Antibody variants against a bacterial mRNA interferase

The target was a bacterial mRNA interferase with the sequence: MFKRGGIYSVNLAVEGEGAKEPCPCLVVSNNISNEFSPVVTIVPLSFSNMEKIYEFETFLPAPNNGLGKDAKISSHIIITIDKTKVVGERLGFLTKGLMEKVDKSLKFQLGL

The starting antibody Fv, numbered sequentially along each chain, was: VH: QVQLQESGPGLVKPSQTLSLTCSFSGFSLTTSYLGVGWIRQPSGKGLEWLAYIDGDDITRYNPSLKSRLTISKDTSKNQVSLKITSVTAADTAVYFCAREIGQLLDYWGQGTLVTVSS VL: DIQMTQSTSSLSASVGDRVTITCRASQRIEEFLAWYQQKPGKAVKLLIYYASKLQSGVPSRFSGSGSGTDYTLTISSLQQEDFATYFCQQNLDTLLTFGQGTKLEIK

The predicted pose of the binder on its target:
């Protein structure tokens, strides 16, 4: 059951054997689509270059994410994937306050 | 060491504006994900969250009090201010400020008592 | 609004006891539940966040559990300094709401 604001492990392998290790990603698609569609729209998390937070990124503090470490949410990398690429159980969830910041970054990226 | 301290008038007359200041050290509101929240507690009663401001200039208010509340910051002084207009006896409480990260209040001040009385 | 209910307003206990304090949310809060300790004249202290994660510097006798709408704080062996009032708080919503508190008193 995919929920908007949930963090999941996703296989983002590129055609022809990209990185095989699943990456943590945030679900940003609406919950109607998350329930009924074969696909889900995500943005990836990053754990590198943590000293810089760009306008299209959102800082995700460790206490709020269920992952146990600080992360950035890359709202400029928006990917729609088949749900079969998601592995395992939900890793974490964002508070509504953090999702509002992600929403702002998504709107910025999409020119809305 | 993160520290926060409230200051306020102690006594305010009904219908006046209550002004509170939170002075803090050990962090700065130049950091976008850090914020300061205000919480109050009437004597012998529970906690009521009032308002929030952060380094991204996002403000949030308790909707039941929103028309009477104004939160602001002075980043260079490490201060956050809260104003409550048109006070009544129901506004008598201990007022706390706290660092707020992702809607968690991880460090609190000791609180300052404000009494609304004629 | 998400309402938080602590059905017990006070508990009596002795040093060494195991104590459990409960908290219920009016809707699912996705484990965004924190526990706070309040003593008179002192700053409120965050104990537990994300339902079960222990805040840095908090003794390991404190633990949290729960999911959905039902959450608990457990003190495994009560110490003299643990007599205080304990509040739960949901931090899923942008309107932060607290339980009314449970006062833990010496028996």
């Amino acid at each position: 059951m995919f929920k908007r604001g949930g963090i999941y492990s996703v296989n983002l392998a590129v055609e022809g054997e990209g990185a095989k290790e699943p990456c943590p990603c945030l679900v940003v698609s609406n919950n109607i689509s998350n329930e009924f569609s074969p696909v889900v729209t995500i943005v990836p998390l990053s754990f590198s270059n943590m000293e810089k937070i760009y306008e299209f990124e959102t800082f995700l503090p460790a206490p709020n994410n269920g992952l146990g470490k600080d992360a950035k949410i890359s709202s400029h990398i928006i990917i729609t994937i088949d749900k079969t690429k998601v592995v395992g159980e939900r890793l974490g969830f964002l508070t509504k306050g953090l999702m509002e910041k992600v929403d702002k970054s998504l709107k910025f990226q999409l020119g809305l | 060491q993160v520290q926060l301290q409230e200051s306020g008038p102690g006594l305010v007359k009904p219908s006046q504006t209550l002004s509170l200041t939170c002075s803090f050290s050990g962090f700065s509101l130049t950091t976008s994900y850090l914020g300061v929240g205000w919480i109050r507690q009437p004597s012998g009663k529970g906690l009521e969250w009032l308002a929030y401001i952060d380094g991204d200039d996002i403000t949030r208010y308790n909707p039941s009090l929103k028309s009477r509340l104004t939160i602001s910051k002075d980043t260079s002084k490490n201060q956050v201010s809260l104003k409550i207009t048109s006070v009544t006896a129901a506004d008598t409480a201990v007022y706390f400020c706290a660092r707020e990260i992702g809607q968690l209040l991880d460090y609190w001040g000791q609180g300052t008592l404000v009494t609304v009385s004629s | 609004d998400i309402q938080m209910t602590q059905s017990t307003s006070s508990l009596s206990a002795s040093v060494g006891d195991r104590v459990t304090i409960t908290c219920r949310a009016s809707q699912r809060i996705e484990e965004f539940l924190a526990w706070y300790q309040q003593k008179p004249g002192k700053a409120v202290k965050l104990l537990i966040y994300y339902a079960s994660k222990l805040q840095s510097g908090v003794p390991s006798r404190f633990s949290g559990s729960g999911s959905g709408t039902d959450y608990t704080l457990t003190i495994s062996s009560l110490q003299q300094e643990d007599f205080a009032t304990y509040f739960c708080q949901q931090n899923l919503d942008t309107l932060l709401t607290f339980g009314q508190g449970t006062k833990l008193e010496i028996k």

All structures and changes in binding described here were predicted by computation, and none was measured.

Heavy-chain V36I left predicted binding essentially unchanged. Neither valine nor isoleucine at this CDR-H1 position kept steady contact with the target, and the starting design remained the parent sequence.

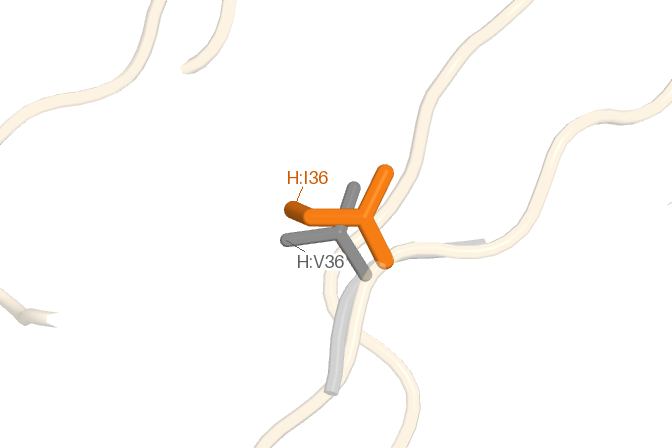
Heavy-chain V36I is shown with the old side chain in gray and the new in orange, with no target residue (otherwise blue) near enough to draw. In every panel, a dashed line is a polar contact in that particular model; the discussion ignores those that don't recur across predictions.

Combining heavy-chain Y33W + light-chain Y49R made predicted binding weaker, and neither was kept. Tyr33 in CDR-H1 had rested against target Phe59, and tryptophan also reached Pro61. In the light-chain framework, arginine lay against target Pro63 as tyrosine had. Target Lys96 gained a salt bridge with light-chain Asp93 but lost its packing with light-chain Leu92. These contacts did not explain the decline.

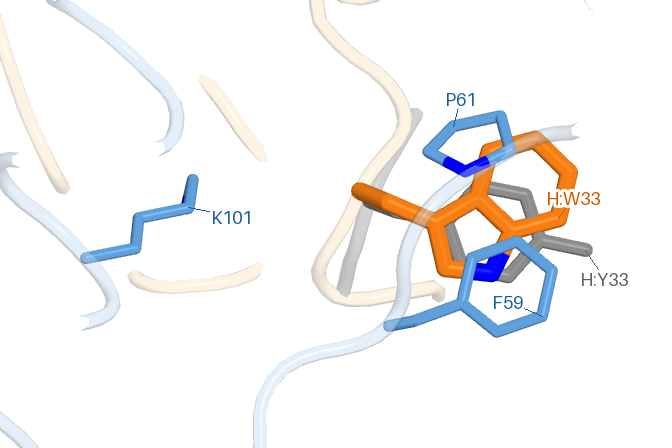
Heavy-chain Y33W is shown with target Phe59, Pro61 and Lys101.

With light-chain Q55E, predicted binding stayed about the same, and the parent sequence was retained. The added charge in CDR-L2 found no steady partner on the target, nor had the glutamine.

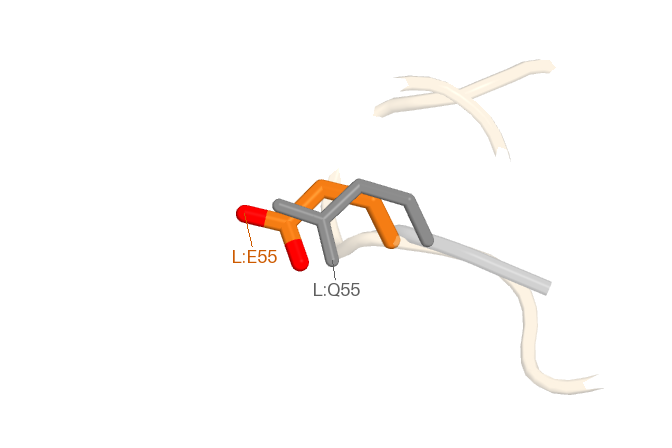
Light-chain Q55E is shown with no target residue close enough to draw.

The variant heavy-chain R60Y + light-chain F32N had stronger predicted binding and became the parent sequence. In CDR-H2, Arg60 had formed a salt bridge with target Glu100 and a hydrogen bond to the Gly97 backbone, whereas tyrosine hydrogen-bonded to Glu100. In CDR-L1, Phe32 had lain against target Asn64, Phe93, Leu94 and Thr95, while the smaller asparagine hydrogen-bonded to the Phe93 backbone. Among other shifts, light-chain Glu30 gained a salt bridge to target Lys3, and heavy-chain Ser32 and Asp56 lost their bonds to target Lys101. The phenyl ring may have been too bulky for its site, but neither replacement could be credited alone.

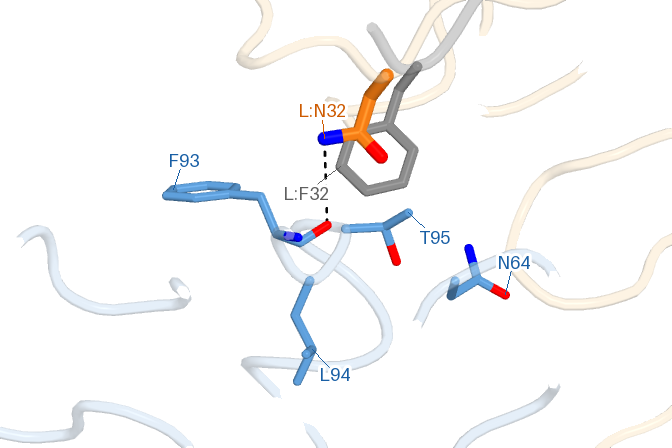
Light-chain F32N is shown with target Asn64, Phe93, Leu94 and Thr95.

Heavy-chain Y60R + G102D strengthened predicted binding, and both were carried forward. The restored Arg60 only grazed target Gly97 and Glu100, without the tyrosine's hydrogen bond, and heavy-chain Asp54 lost its salt bridge to target Lys101. In CDR-H3, Gly102 had offered just a backbone hydrogen bond to target Asn64. Aspartate kept it, added hydrogen bonds to Asn64 and Thr95, and fitted against those residues, Pro61 and Leu98. A short carboxylate is well suited to accepting bonds from neighbouring amide and hydroxyl groups, which could explain the gain, although G102D was not tested alone.

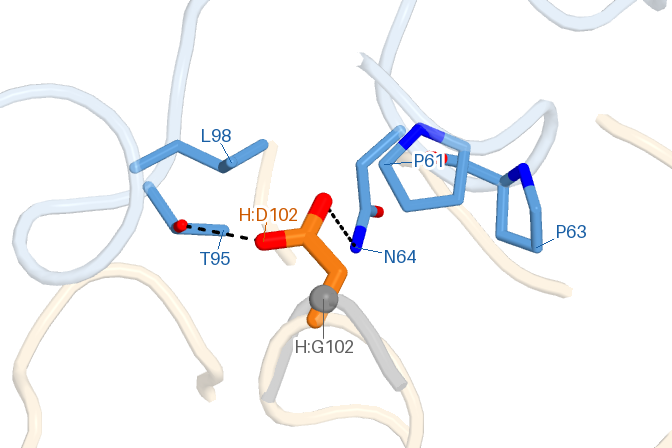
Heavy-chain G102D is shown with target Pro61, Pro63, Asn64, Thr95 and Leu98.

For light-chain L92Y + T94S, predicted binding was weaker, and the pair was dropped. Tyr92 in CDR-L3 preserved the leucine's contact with target Phe93 and its backbone hydrogen bond to Lys96, and added packing against that lysine. Ser94, lacking threonine's methyl group, no longer touched Lys96 steadily. Heavy-chain Gln103 also lost its hydrogen bond to the target Gly97 backbone, and light-chain Glu30 its packing against target Arg90. These losses may have outweighed what the ring added.

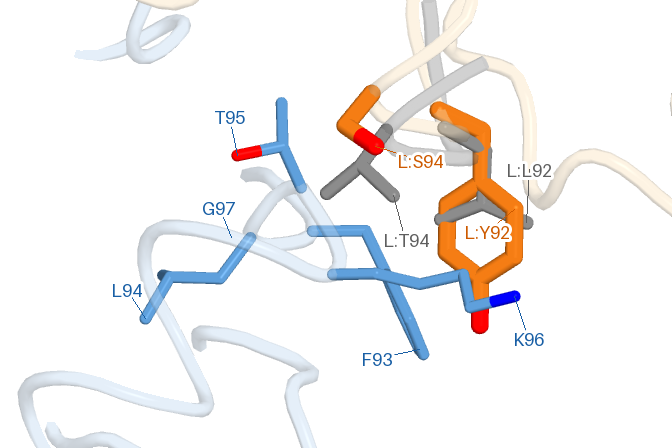
Light-chain L92Y + T94S is shown with the target stretch from Phe93 to Gly97.

Heavy-chain I58L made no appreciable difference to predicted binding and was not adopted. Ile58 in CDR-H2 had only brushed target Lys101, and leucine had no steady contact. Heavy-chain Ser32 regained its backbone hydrogen bond to that lysine without evident benefit.

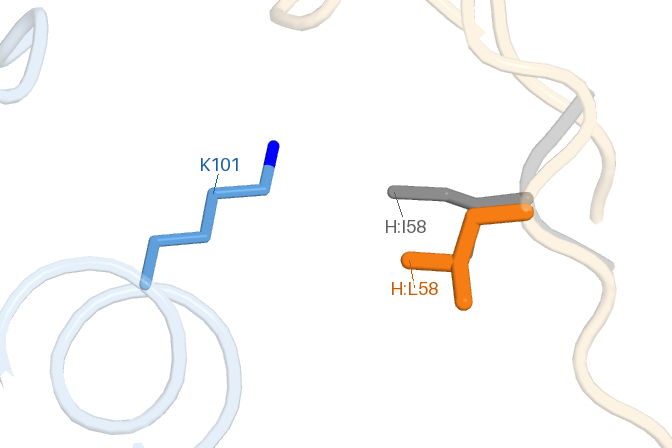
Heavy-chain I58L is shown with target Lys101.

Heavy-chain I101P + light-chain D93L gave much weaker predicted binding, so the parent sequence stood. Ile101 in CDR-H3 had packed against target Pro61, a contact that proline did not maintain. In CDR-L3, leucine exchanged the salt bridge between Asp93 and target Lys96 for nonpolar contact, and light-chain Thr94 lost its hold on the same lysine. Lost packing, lost charge pairing or proline's constraint on the loop could each have contributed.

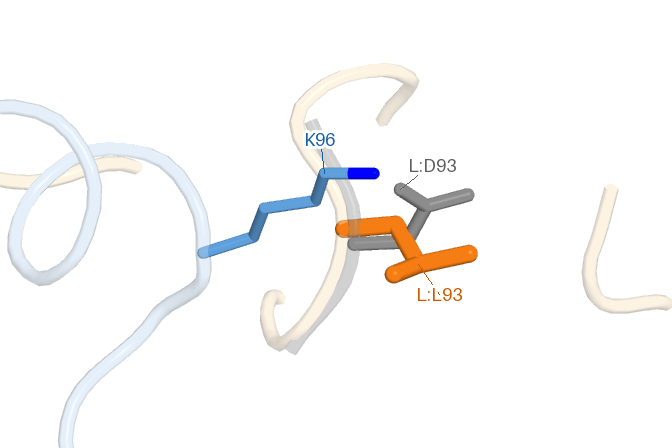
Light-chain D93L is shown with target Lys96.

The single replacement light-chain N32L produced stronger predicted binding and entered the parent sequence. Leucine gave up the asparagine's hydrogen bond to the target Phe93 backbone and instead nestled against Asn64, Phe93 and Thr95. Light-chain Tyr50 also lost its bond to that backbone. Nonpolar packing thus appeared to be worth more here than those hydrogen bonds. Leucine covered much of the surface touched by the original phenylalanine with less bulk, though the two were never compared directly.

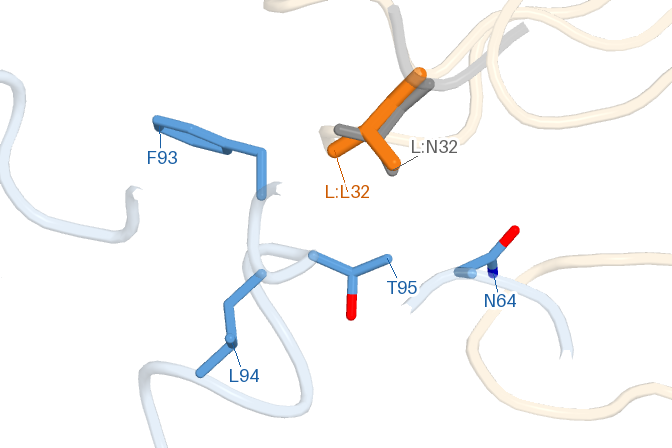
Light-chain N32L is shown with target Asn64, Phe93, Leu94 and Thr95.

After light-chain E30I, predicted binding was far weaker, and the variant was discarded. Glu30 in CDR-L1 had lain against target Arg90 and Phe93 and formed a salt bridge with the arginine. Isoleucine retained only the Phe93 contact, suggesting that the pairing with Arg90 mattered greatly.

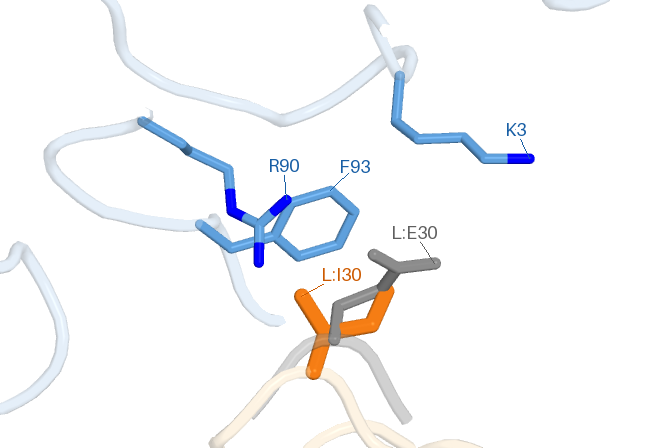
Light-chain E30I is shown with target Lys3, Arg90 and Phe93.

Heavy-chain D56E was about level with the parent sequence in predicted binding and was not kept. Asp56 in CDR-H2 had scarcely reached target Lys101, while the longer glutamate formed a salt bridge with it. The cost of desolvating and ordering flexible side chains may have offset the attraction.

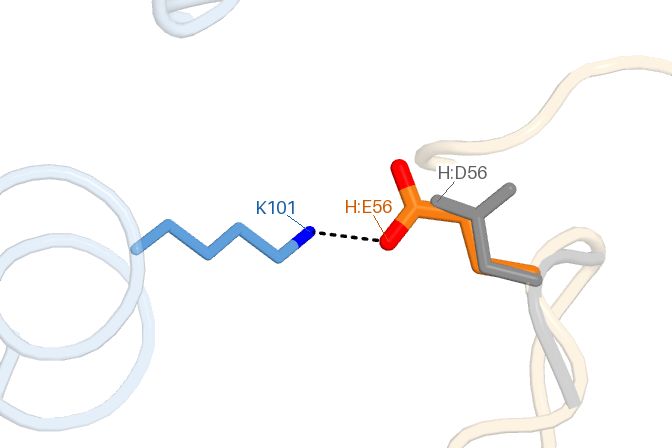
Heavy-chain D56E is shown with target Lys101.

Light-chain E30L sharply weakened predicted binding and was set aside. Like isoleucine, leucine touched target Phe93 but lost both the packing and the salt bridge with Arg90. A regained bridge between heavy-chain Asp54 and target Lys101 did not compensate.

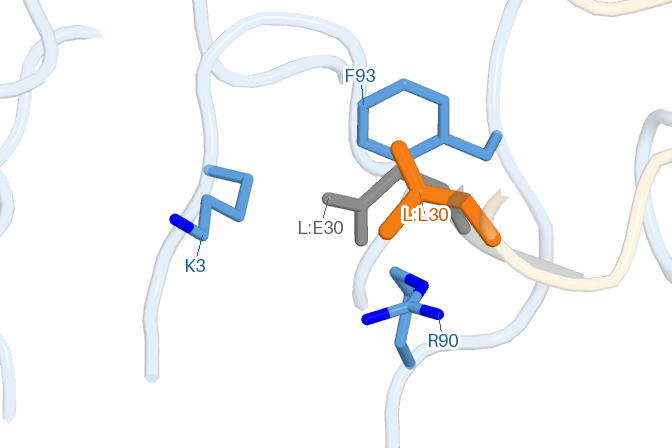
Light-chain E30L is shown with target Lys3, Arg90 and Phe93.

With light-chain E30V, predicted binding was weaker, and glutamate stayed in the parent sequence. Valine likewise kept target Phe93 and lost Arg90. Light-chain Tyr50 gained contact with target Gly66, and light-chain Asn91 a hydrogen bond to target Asn64, which perhaps softened the decline. The shared loss with isoleucine, leucine and valine pointed to a need for negative charge here.

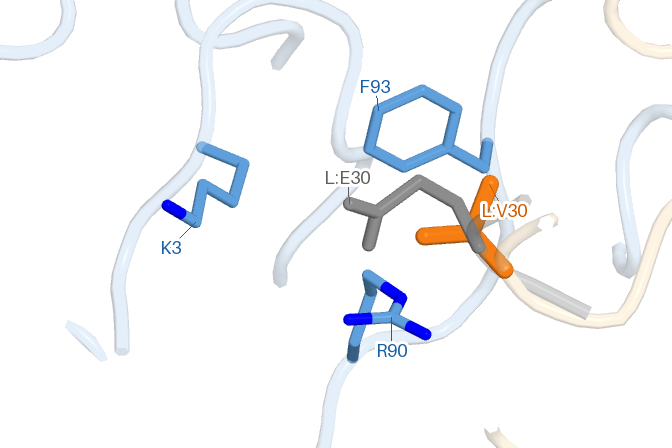
Light-chain E30V is shown with target Lys3, Arg90 and Phe93.

Light-chain Y50M + D93E left predicted binding much as it was, and neither was carried forward. In CDR-L2, methionine traded the tyrosine's contact with target Gly92 for Asn64 and Gly66. Glu93 only skimmed target Lys96, where aspartate had formed a salt bridge, while light-chain Asn91 gained a hydrogen bond to target Asn64. The effects may have been individually small or may have cancelled.

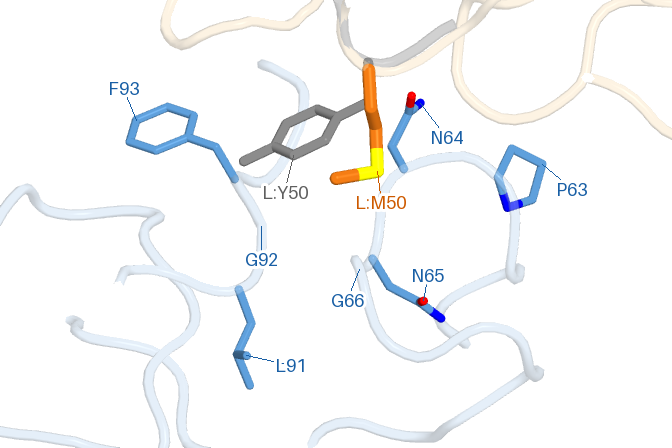
Light-chain Y50M is shown with target Pro63 to Gly66 and Leu91 to Phe93.

Light-chain Y49L had little effect on predicted binding, and the parent sequence was retained. Leucine rested on target Pro63 as tyrosine had, so a ring seemed unnecessary at this framework position. Added contacts of heavy-chain Asp102 with target Pro61 and light-chain Asn91 with target Asn64 brought no clear advantage.

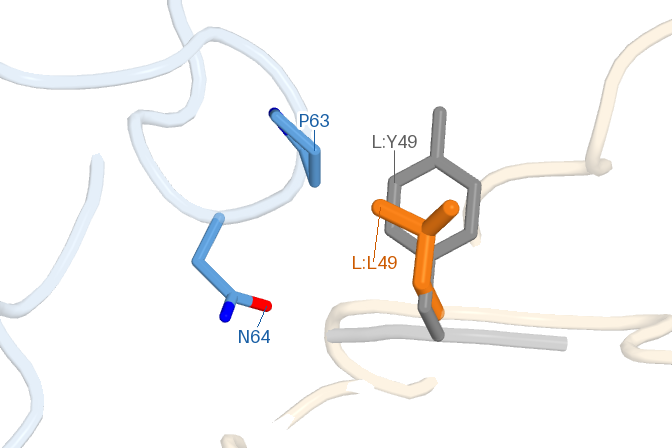
Light-chain Y49L is shown with target Pro63 and Asn64.

The best design overall differed from the start by heavy-chain G102D + light-chain F32L, with heavy-chain position 60 back at arginine. Its predicted binding was far stronger than that of the starting antibody, and its interface was modelled with confidence.

Its sequence was: VH: QVQLQESGPGLVKPSQTLSLTCSFSGFSLTTSYLGVGWIRQPSGKGLEWLAYIDGDDITRYNPSLKSRLTISKDTSKNQVSLKITSVTAADTAVYFCAREIDQLLDYWGQGTLVTVSS VL: DIQMTQSTSSLSASVGDRVTITCRASQRIEELLAWYQQKPGKAVKLLIYYASKLQSGVPSRFSGSGSGTDYTLTISSLQQEDFATYFCQQNLDTLLTFGQGTKLEIK

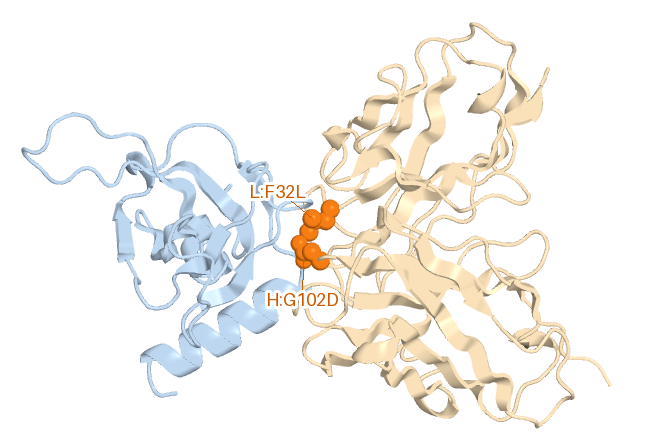
The final complex is shown with the target in pale blue, the antibody in pale orange and the side chains that differ from the start as orange spheres.

Taken together, the predictions favored an acidic residue at light-chain position 30, facing target Arg90, and a medium-sized nonpolar one at light-chain position 32, against target Asn64, Phe93 and Thr95. Single replacements supported both preferences. Paired replacements suggested, less firmly, aspartate at heavy-chain position 102 to bond with target Asn64 and Thr95, heavy-chain Ile101 to cover target Pro61, and light-chain Leu92, Asp93 and Thr94 around target Phe93 and Lys96. The final interface also drew on heavy-chain Tyr33 and Leu104 over the target's nonpolar Phe59, Pro61 and Pro63, and on heavy-chain Gln103 at target Thr95 and Gly97. Salt bridges joined heavy-chain Arg60 to target Glu100 and light-chain Glu31 to target Arg90, although none of these further contacts was tested in isolation.

The predictions disfavored aliphatic residues at light-chain position 30 and the combination of heavy-chain Pro101 with light-chain Leu93. Larger aromatics at heavy-chain position 33 or light-chain position 92 also fared poorly in the pairs tried. Extra bonds to target Lys101 and conservative replacements away from the interface offered no predicted gain.